The starting design was a nanobody directed at an auxin-binding protein from Noviherbaspirillum sedimenti.

Target sequence: MQLQKIYSALAFLAVAGTSGCMSTPADLNLSLNRPTAQNKYVVKVHALADPIAINKMHAWEIQLKSPSGEPVPNARITVDGGMPQHLHGFPTQPKVTRELGDGRYLLEGMKFSMPGWWEIKLTIDSTIGTDKVTFNTLISQPATLARGGASAEKSF

Starting nanobody: QVQLQESGGGLVQPGGSLRLSCTASESISSLLDMGWYRQISGKERELVARINNSGSYTDYSDSVKGRFTITRDNTKNTVYLQMNSLKRGDTAVYYCNAFLFRGGVVQDIWGQGTQVTVSS

Structure prediction before any mutation:
Amino acid sequence: MQLQKIYSALAFLAVAGTSGCMSTPADLNLSLNRPTAQNKYVVKVHALADPIAINKMHAWEIQLKSPSGEPVPNARITVDGGMPQHLHGFPTQPKVTRELGDGRYLLEGMKFSMPGWWEIKLTIDSTIGTDKVTFNTLISQPATLARGGASAEKSF
Amino acid sequence: QVQLQESGGGLVQPGGSLRLSCTASESISSLLDMGWYRQISGKERELVARINNSGSYTDYSDSVKGRFTITRDNTKNTVYLQMNSLKRGDTAVYYCNAFLFRGGVVQDIWGQGTQVTVSS
């Protein structure tokens, strides 16, 4: 048995054993209802597709309130994000396309190109001021590929 | 093309119950959230409750939490609003709303409204 092949196999096992480098952080906040970083807003989001399919374009709704619970109209909301562990953004250009009334906003053009941890980063600007919030989502593999394992999961 | 038909409104005493129904005119495989809004006389239309296509997500306005329950039966293309412990302040026209995903964008559809009157 060649020493090079043994070290290569052990090195691959050690790399495989570093699944923590590829795993989702254990303390990730998965809440979809969060205050913004400076507490200027309370923001609630949800996908309008259930389940969320990998590589399928879909929309989200954003509910924007003041800390006292009043709806916040006329906000400018910009959207960024992607996969932190894969160093790429969204495969699309998601954006807020309509105000739905009652402090709610339609976010269109969302797409998750692969399973794993995705961030949705919002920058919010209104008469209350500018603030930011990040939402974390865990996007599962399709149920057909995971049939022998876990069942399909709710997207948030 | 897709139409929403509300039913179940009417007159009820304070503390009473009503169940609203909203049926889509055709099976909607490309859907999405459905919900109820209301317009109290002299006020703007406001959210009451919403439910997603699978029923795994619901949302309620604070004024109705614990009293109203939204449910959905996709075999009948119907969403329901069970309204318990009704108050005079719940008097309004109740509108059904649905989101429909077509051509890469979300379209919204509104019913014609059904009157709910809470009066002694």
């Amino acid at each position: 048995m060649q020493l090079q092949k043994i070290y290569s196999a052990l090195a691959f096992l050690a790399v495989a054993g570093t699944s923590g480098c590829m795993s989702t952080p254990a303390d990730l906040n998965l809440s979809l209802n969060r205050p913004t970083a400076q507490n200027k807003y309370v923001v609630k989001v949800h996908a309008l597709a259930d389940p969320i399919a990998i590589n399928k374009m879909h929309a989200w709704e954003i509910q924007l309130k003041s800390p006292s619970g009043e709806p916040v109209p006329n906000a400018r909301i910009t959207v960024d994000g992607g996969m932190p562990q894969h160093l790429h953004g969204f495969p699309t250009q998601p954006k807020v396309t309509r105000e739905l009334g009652d402090g709610r906003y339609l976010l269109e053009g969302m797409k998750f190109s692969m399973p794993g941890w995705w961030e949705i980063k919002l920058t919010i600007d209104s008469t209350i001021g500018t603030d930011k919030v990040t939402f974390n989502t865990l996007i599962s593999q399709p149920a057909t590929l995971a049939r022998g394992g876990a069942s399909a999961e709710k997207s948030f | 093309q897709v139409q929403l038909q509300e039913s179940g409104g009417g007159l009820v005493q304070p503390g009473g119950s009503l169940r609203l129904s909203c049926t889509a005119s055709e099976s909607i495989s490309s859907l999405l959230d459905m919900g109820w809004y209301r317009q109290i006389s002299g006020k703007e239309r406001e959210l009451v409750a919403r439910i997603n296509n699978s029923g795994s997500y619901t949302d309620y306005s604070d004024s109705v939490k614990g009293r109203f329950t939204i449910t959905r039966d996709n075999t009948k293309n119907t969403v329901y609003l069970q309204m318990n412990s009704l108050k005079r302040g719940d008097t309004a026209v109740y509108y059904c709303n649905a989101f429909l995903f077509r051509g890469g964008v979300v379209q919204d559809i509104w019913g014609q409204g059904t009157q709910v009157t809470v009066s002694s």

All structures and binding effects described here were computed, and none was measured. Residues are numbered sequentially along each chain, without an antibody numbering scheme, and every substitution is in the nanobody.

The nanobody sat across the target's strands and a neighbouring loop. In CDR2, N52, N53, S54 and S56 hydrogen-bonded to target D50, while Y57 lay against target K44 and H46. Nanobody R50, D59 and D108 formed salt bridges with target E61, K44 and R98, respectively. D33 in CDR1 and F99 in CDR3 both touched target L48, and framework Y37 met target R104.

## Step 1: L32E/S54T/L100I

In the nanobody, L32 grazed target L48, S54 hydrogen-bonded to target D50, and L100 had no lasting contact. Predicted binding was much weaker, so the starting design remained the parent sequence. The variant could not be placed reliably. A new acid near a target leucine and aspartate may have been unfavourable, but the three effects could not be separated.

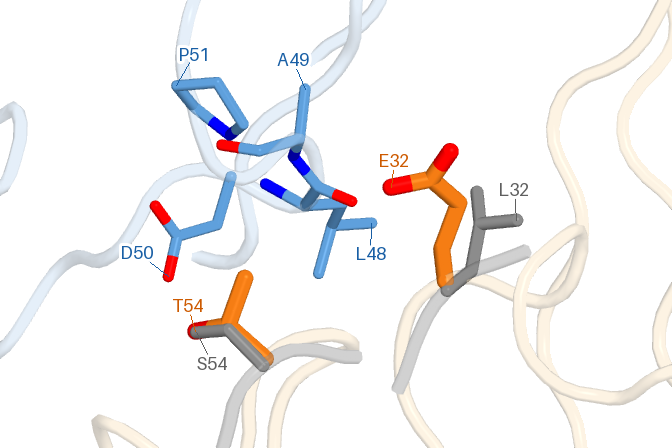
L32E and S54T overlaid on the parent pose near target L48 and D50, with old side chains gray, new ones orange and target residues blue. These views use one predicted model apiece and draw its polar contacts as dashes; the text counts only contacts that most of the models share.

## Step 2: L32D/D33A/V105R

L32 and V105 only brushed target L48 and E108, respectively. D33 hydrogen-bonded to target H46 and touched L48, close to the like-charged E61. The variant was a poorer predicted binder and was dropped. Its position was uncertain, though alanine could not have kept the side-chain hydrogen bond to target H46.

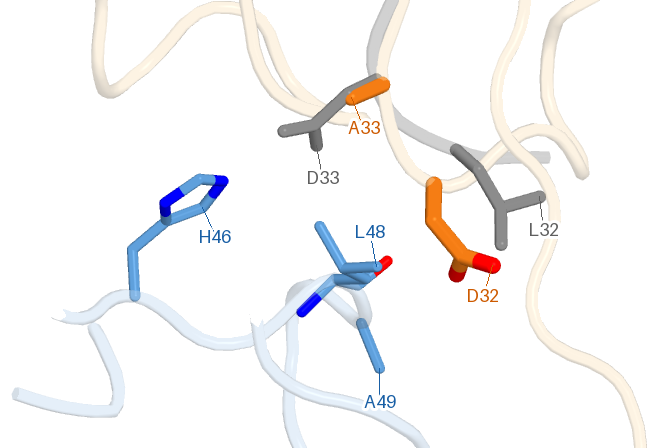
D33A and L32D overlaid on the parent pose beside target H46, L48 and A49.

## Step 3: S56M/F99S/V105P

S56 hydrogen-bonded to target D50, F99 rested on target L48, and V105 lay at the edge of the interface. By the model, this variant was far less likely to bind, and it was discarded. No dependable pose emerged. Methionine lacks serine's hydroxyl, serine offers little hydrophobic surface, and proline constrains a loop, so any of the three could have contributed.

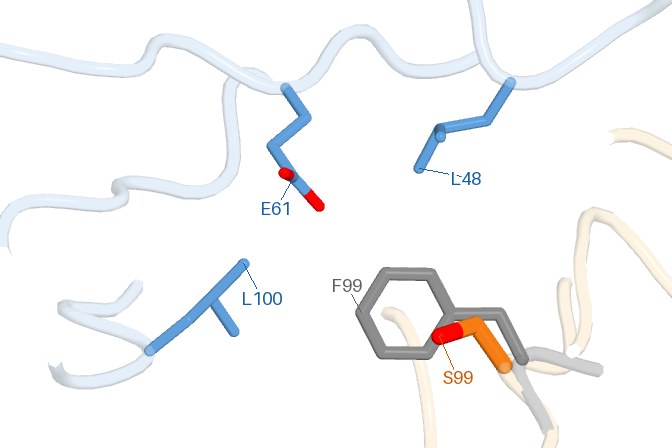
F99S overlaid on the parent pose near target L48, E61 and L100.

## Step 4: Y57H

Y57 lay against target K44 and H46. Replacing it alone made predicted binding much weaker, and the tyrosine stayed. The model could not settle on an arrangement. Histidine's smaller, more polar ring probably covered these target side chains less well.

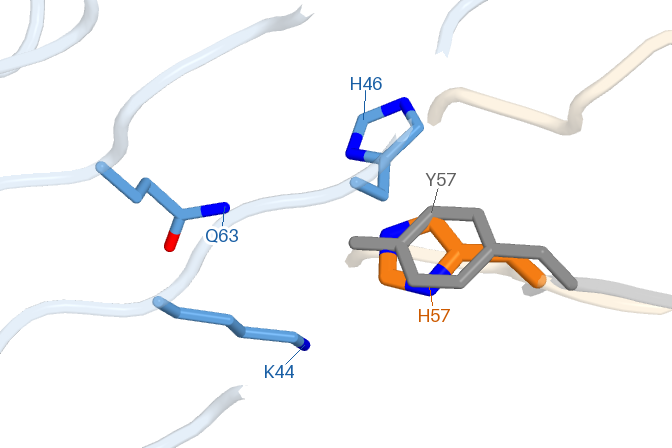
Y57H with target K44, H46 and Q63.

## Step 5: D33N

D33 hydrogen-bonded to target H46 while sitting near the acidic target E61. The asparagine variant was less likely to bind, by the model, and was not kept. It had no reliable pose. Since asparagine preserves the size but removes the charge, the carboxylate's value beside target H46 apparently outweighed any repulsion from E61.

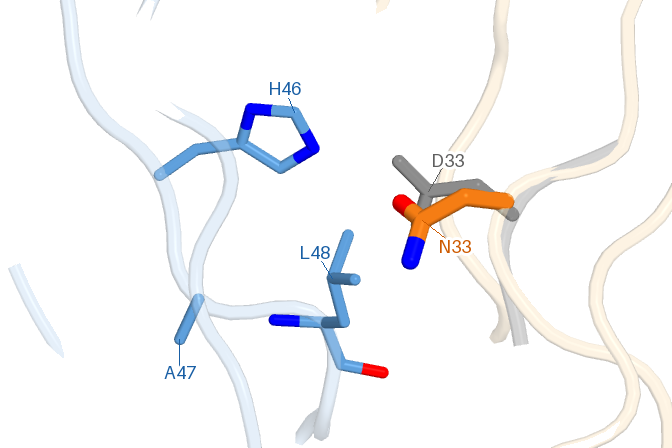
D33N overlaid on the parent pose beside target H46, A47 and L48.

## Step 6: N52Y/Y57D/Q107Y

N52 hydrogen-bonded to target D50, Y57 covered target K44 and H46, and Q107 had no persistent partner. The result was a much poorer predicted binder, and the parent sequence stood. Its placement was unresolved. Losing the ring at 57 fitted the lesson of step 4, although a bulky tyrosine at 52 could also have crowded the target loop.

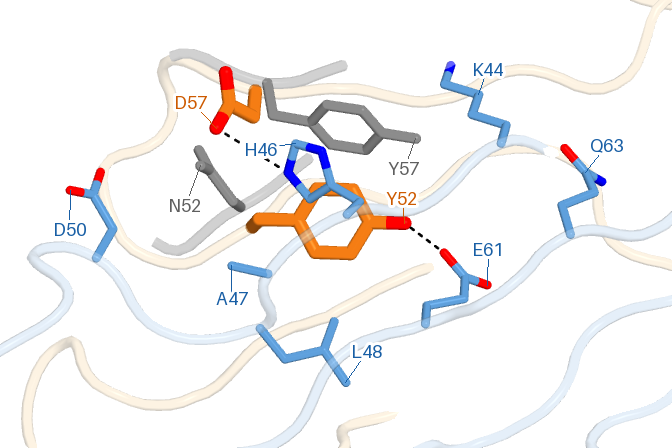
Y57D and N52Y with target K44, H46, D50 and neighbouring residues.

## Step 7: L31V/D33V/D108K

L31 made no lasting contact, D33 bonded to target H46, and D108 paired with target R98. Predicted binding was essentially unchanged, and the parent sequence was retained. The nanobody adopted a different pose, with V33 against target L30, K108 in a salt bridge with target E153, and V31 still free. The result therefore did not show that the original site tolerated losing these acids.

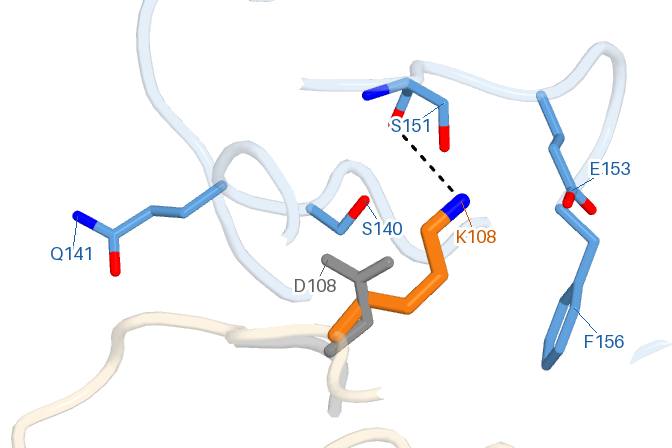
D108K with the old nanobody overlaid on the new pose, near target Q141, E153 and F156.

## Step 8: S54T

S54 was part of the CDR2 cluster hydrogen-bonding to target D50. With threonine there, predicted binding was stronger, and the variant became the parent sequence. T54 kept the hydrogen bond and also nestled against target D50, probably helped by its extra methyl group. This suggested that the loss in step 1 had come from the accompanying substitutions.

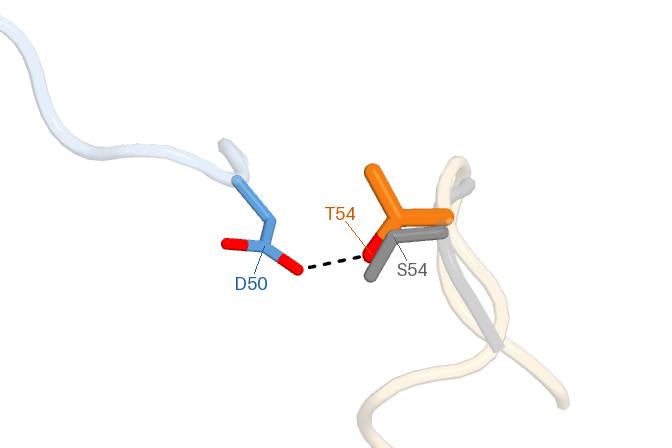
S54T beside target D50.

## Step 9: T54Y/Y57H/V106Y

T54 held target D50, and Y57 lay on target K44 and H46, now with hydrogen bonds to H46 and Q63. V106 touched target L106 and bonded through its backbone to target R98 and E108. The model judged the variant far less likely to bind, and it was set aside. No trustworthy pose was found. Y57H had already been costly alone, so little could be learned about the two new tyrosines.

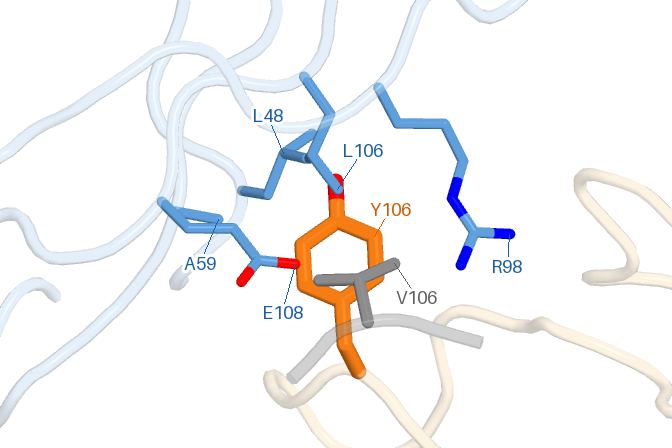
V106Y among target R98, L106, E108 and nearby residues.

## Step 10: L31F/D33E/F99L

L31 had no stable partner, D33 contacted target H46 and L48, and F99 rested on target L48. This combination was a much better predicted binder, and all three substitutions entered the parent sequence.

F31 remained free, E33 kept the aspartate's contacts, and L99 reached target L100 as well as L48. The pose shifted: nanobody R45 gained a salt bridge to target D102, and R50 lay against target H46 while pairing with E61. Nanobody Y57 left target K44, and the hydrogen bonds from D59 to target Q63 and from V106 to target E108 disappeared. A longer acid and a smaller hydrophobic side chain may have allowed better seating, but no substitution could be credited alone.

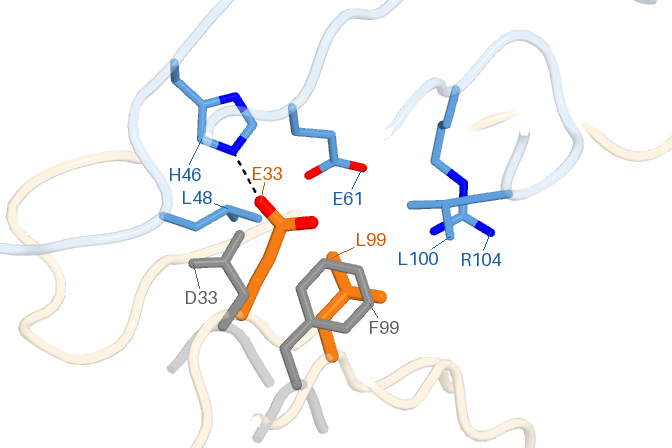
D33E and F99L with target H46, L48, E61, L100 and R104.

## Step 11: R50N/Y57F/V106L

Nanobody R50 paired with target E61, and both R50 and Y57 lay on target H46, to which Y57 also hydrogen-bonded. V106 touched target L106 and bonded through its backbone to target R98. Predicted binding became much weaker, so the parent sequence was unchanged. The pose was uncertain. Removing the charge at 50 and the hydroxyl at 57 plausibly cost polar contacts, while leucine's effect remained unknown.

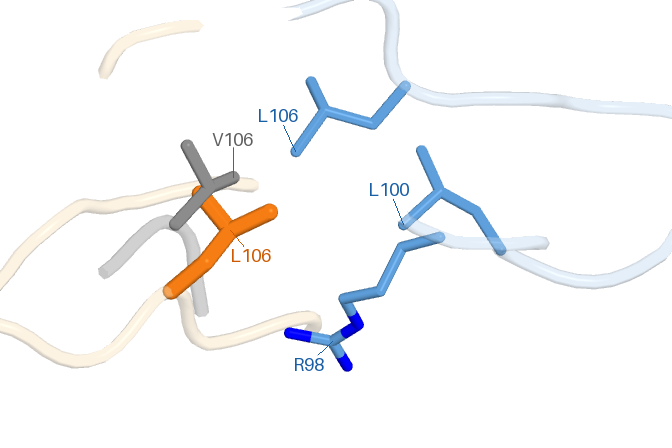
V106L near target R98, L100 and L106.

## Step 12: L32N/L100V/F101L

Nanobody L32 now rested on target L48, whereas its L100 and F101 had no lasting target contacts. The variant was far less likely to bind, by the model, and was abandoned. It sat in another pose, with N32 bonding to the backbone of target P25 and touching L138, and L101 against target T24, W117 and L138. V100 stayed free. Losing the hydrophobic contact at 32 may have loosened the original fit, and the new contacts evidently did not compensate.

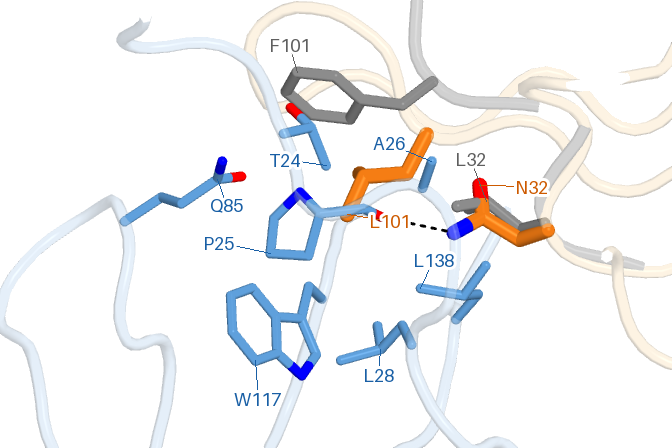
L32N and F101L with the old nanobody overlaid on the new pose, near target T24, P25, W117 and L138.

## Step 13: N97Q/L99Y/F101L

N97 grazed target R104, L99 sat against target L48 and L100, and F101 had no regular partner. This variant was more likely to bind, by the model, and it became the parent sequence with all three substitutions.

Y99 kept both leucine contacts, lay against target E61, and hydrogen-bonded to target E61 and R104. Q97 still only brushed the target, and L101 stayed free. Nanobody E33 settled against target H46, E44 met target P71, and N52 regained its bond to target D50, while L32 and E33 left target L48. Tyrosine's ring and hydroxyl seemed well suited to a patch of leucines and charged residues, although its contribution was not isolated.

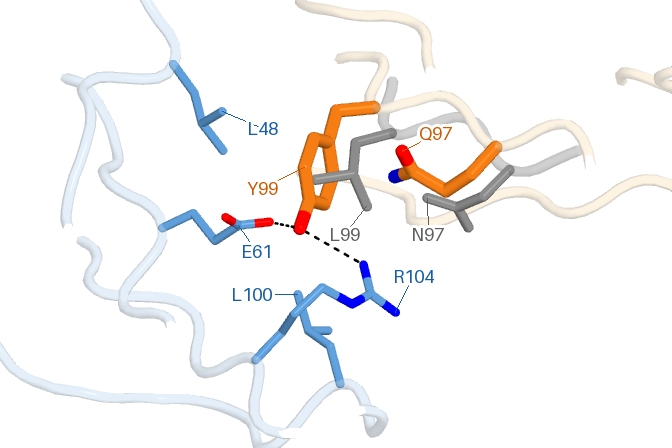
L99Y and N97Q with target L48, E61, L100 and R104.

## Step 14: Y99R

Y99 touched target L48 and L100 and hydrogen-bonded to target E61 and R104. Arginine made a much poorer predicted binder, so tyrosine was kept. The variant had no convincing pose. Although arginine might have paired with target E61, it probably suited the leucines poorly and brought a positive charge close to target R104.

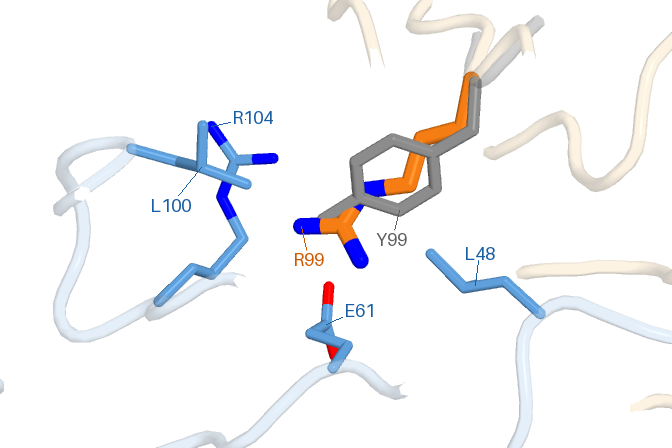
Y99R overlaid on the parent pose among target L48, E61, L100 and R104.

## Step 15: E33R

E33 lay against and hydrogen-bonded to target H46, near the like-charged target E61. Reversing its charge left predicted binding much weaker, and the substitution was rejected. The complex was poorly defined. As in step 5, relieving the apparent repulsion did not help, suggesting that an acid suited target H46. Arginine's bulk may have added to the cost.

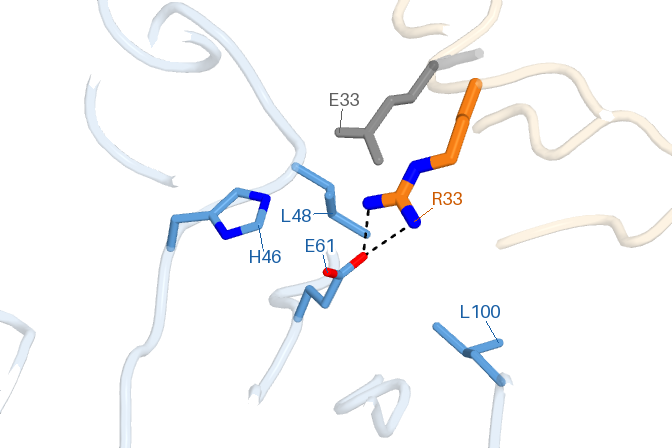
E33R with target H46, L48, E61 and L100.

## Step 16: E33M/Y99L/V105R

E33 engaged target H46, Y99 spanned target L48, E61, L100 and R104, and V105 had no lasting contact. By the model, the variant was much less likely to bind, and it went no further. It could not be positioned with confidence. Leucine at 99 had been accommodated in step 10, so losing the acid at 33 was a plausible cause, perhaps compounded by the missing tyrosine hydroxyl or the new arginine.

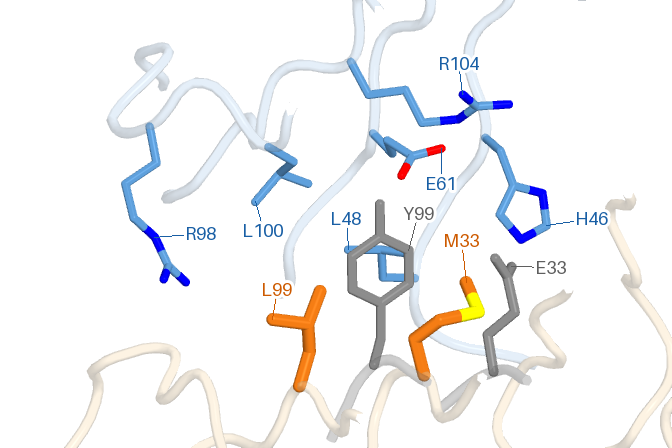
Y99L and E33M with target H46, L48, E61, L100, R104 and R98.

## Step 17: D59N/V105F/Q107G

D59 formed a salt bridge with target K44, V105 had no stable partner, and Q107 skimmed target R98. The variant was a far poorer predicted binder, and the parent sequence was kept. No reliable pose was obtained. Neutralising D59 would have removed its salt bridge, though the CDR3 substitutions could also have altered that loop's shape.

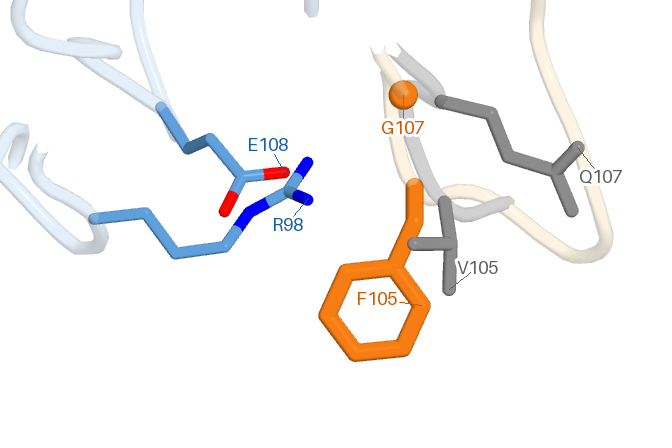
V105F and Q107G overlaid on the parent pose near target R98 and E108.

## What the target asks of a binder

The best design came from step 13 and carried L31F/D33E/S54T/N97Q/F99Y/F101L. It was a much better predicted binder than the start, with a confidently modelled interface.

Final nanobody: QVQLQESGGGLVQPGGSLRLSCTASESISSFLEMGWYRQISGKERELVARINNTGSYTDYSDSVKGRFTITRDNTKNTVYLQMNSLKRGDTAVYYCQAYLLRGGVVQDIWGQGTQVTVSS

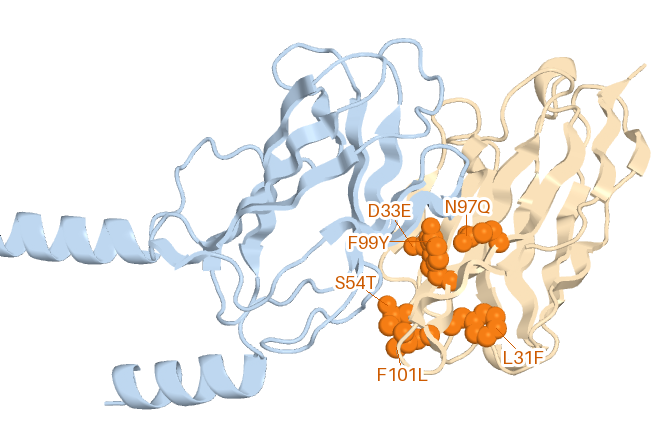
The final complex, with the target pale blue, the nanobody pale orange and side chains that differ from the start as orange spheres.

At target H46, the predictions favor an acid at nanobody position 33 and a tyrosine at 57. Around target D50, they favor compact polar side chains at 52, 53, 54 and 56, with threonine preferred to serine at 54. The patch formed by target L48, E61, L100 and R104 appears to want a hydrophobic side chain at 99, with tyrosine adding hydrogen bonds.

Complementary charges completed the modelled interface: nanobody R50 with target E61, D59 with target K44, R45 with target D102, and D108 with target R104, its partner in place of R98. Nanobody V106 held target L106 and R98, while framework Y37 and W110 lay against target R104. These contacts look worth preserving, though none was tested alone.

The predictions argue against neutralising or reversing the acid at 33 merely because target E61 is close, against histidine at 57, and against arginine at 99. With less certainty, they also discourage polar or acidic replacements for nanobody L32 and bulky side chains around target D50.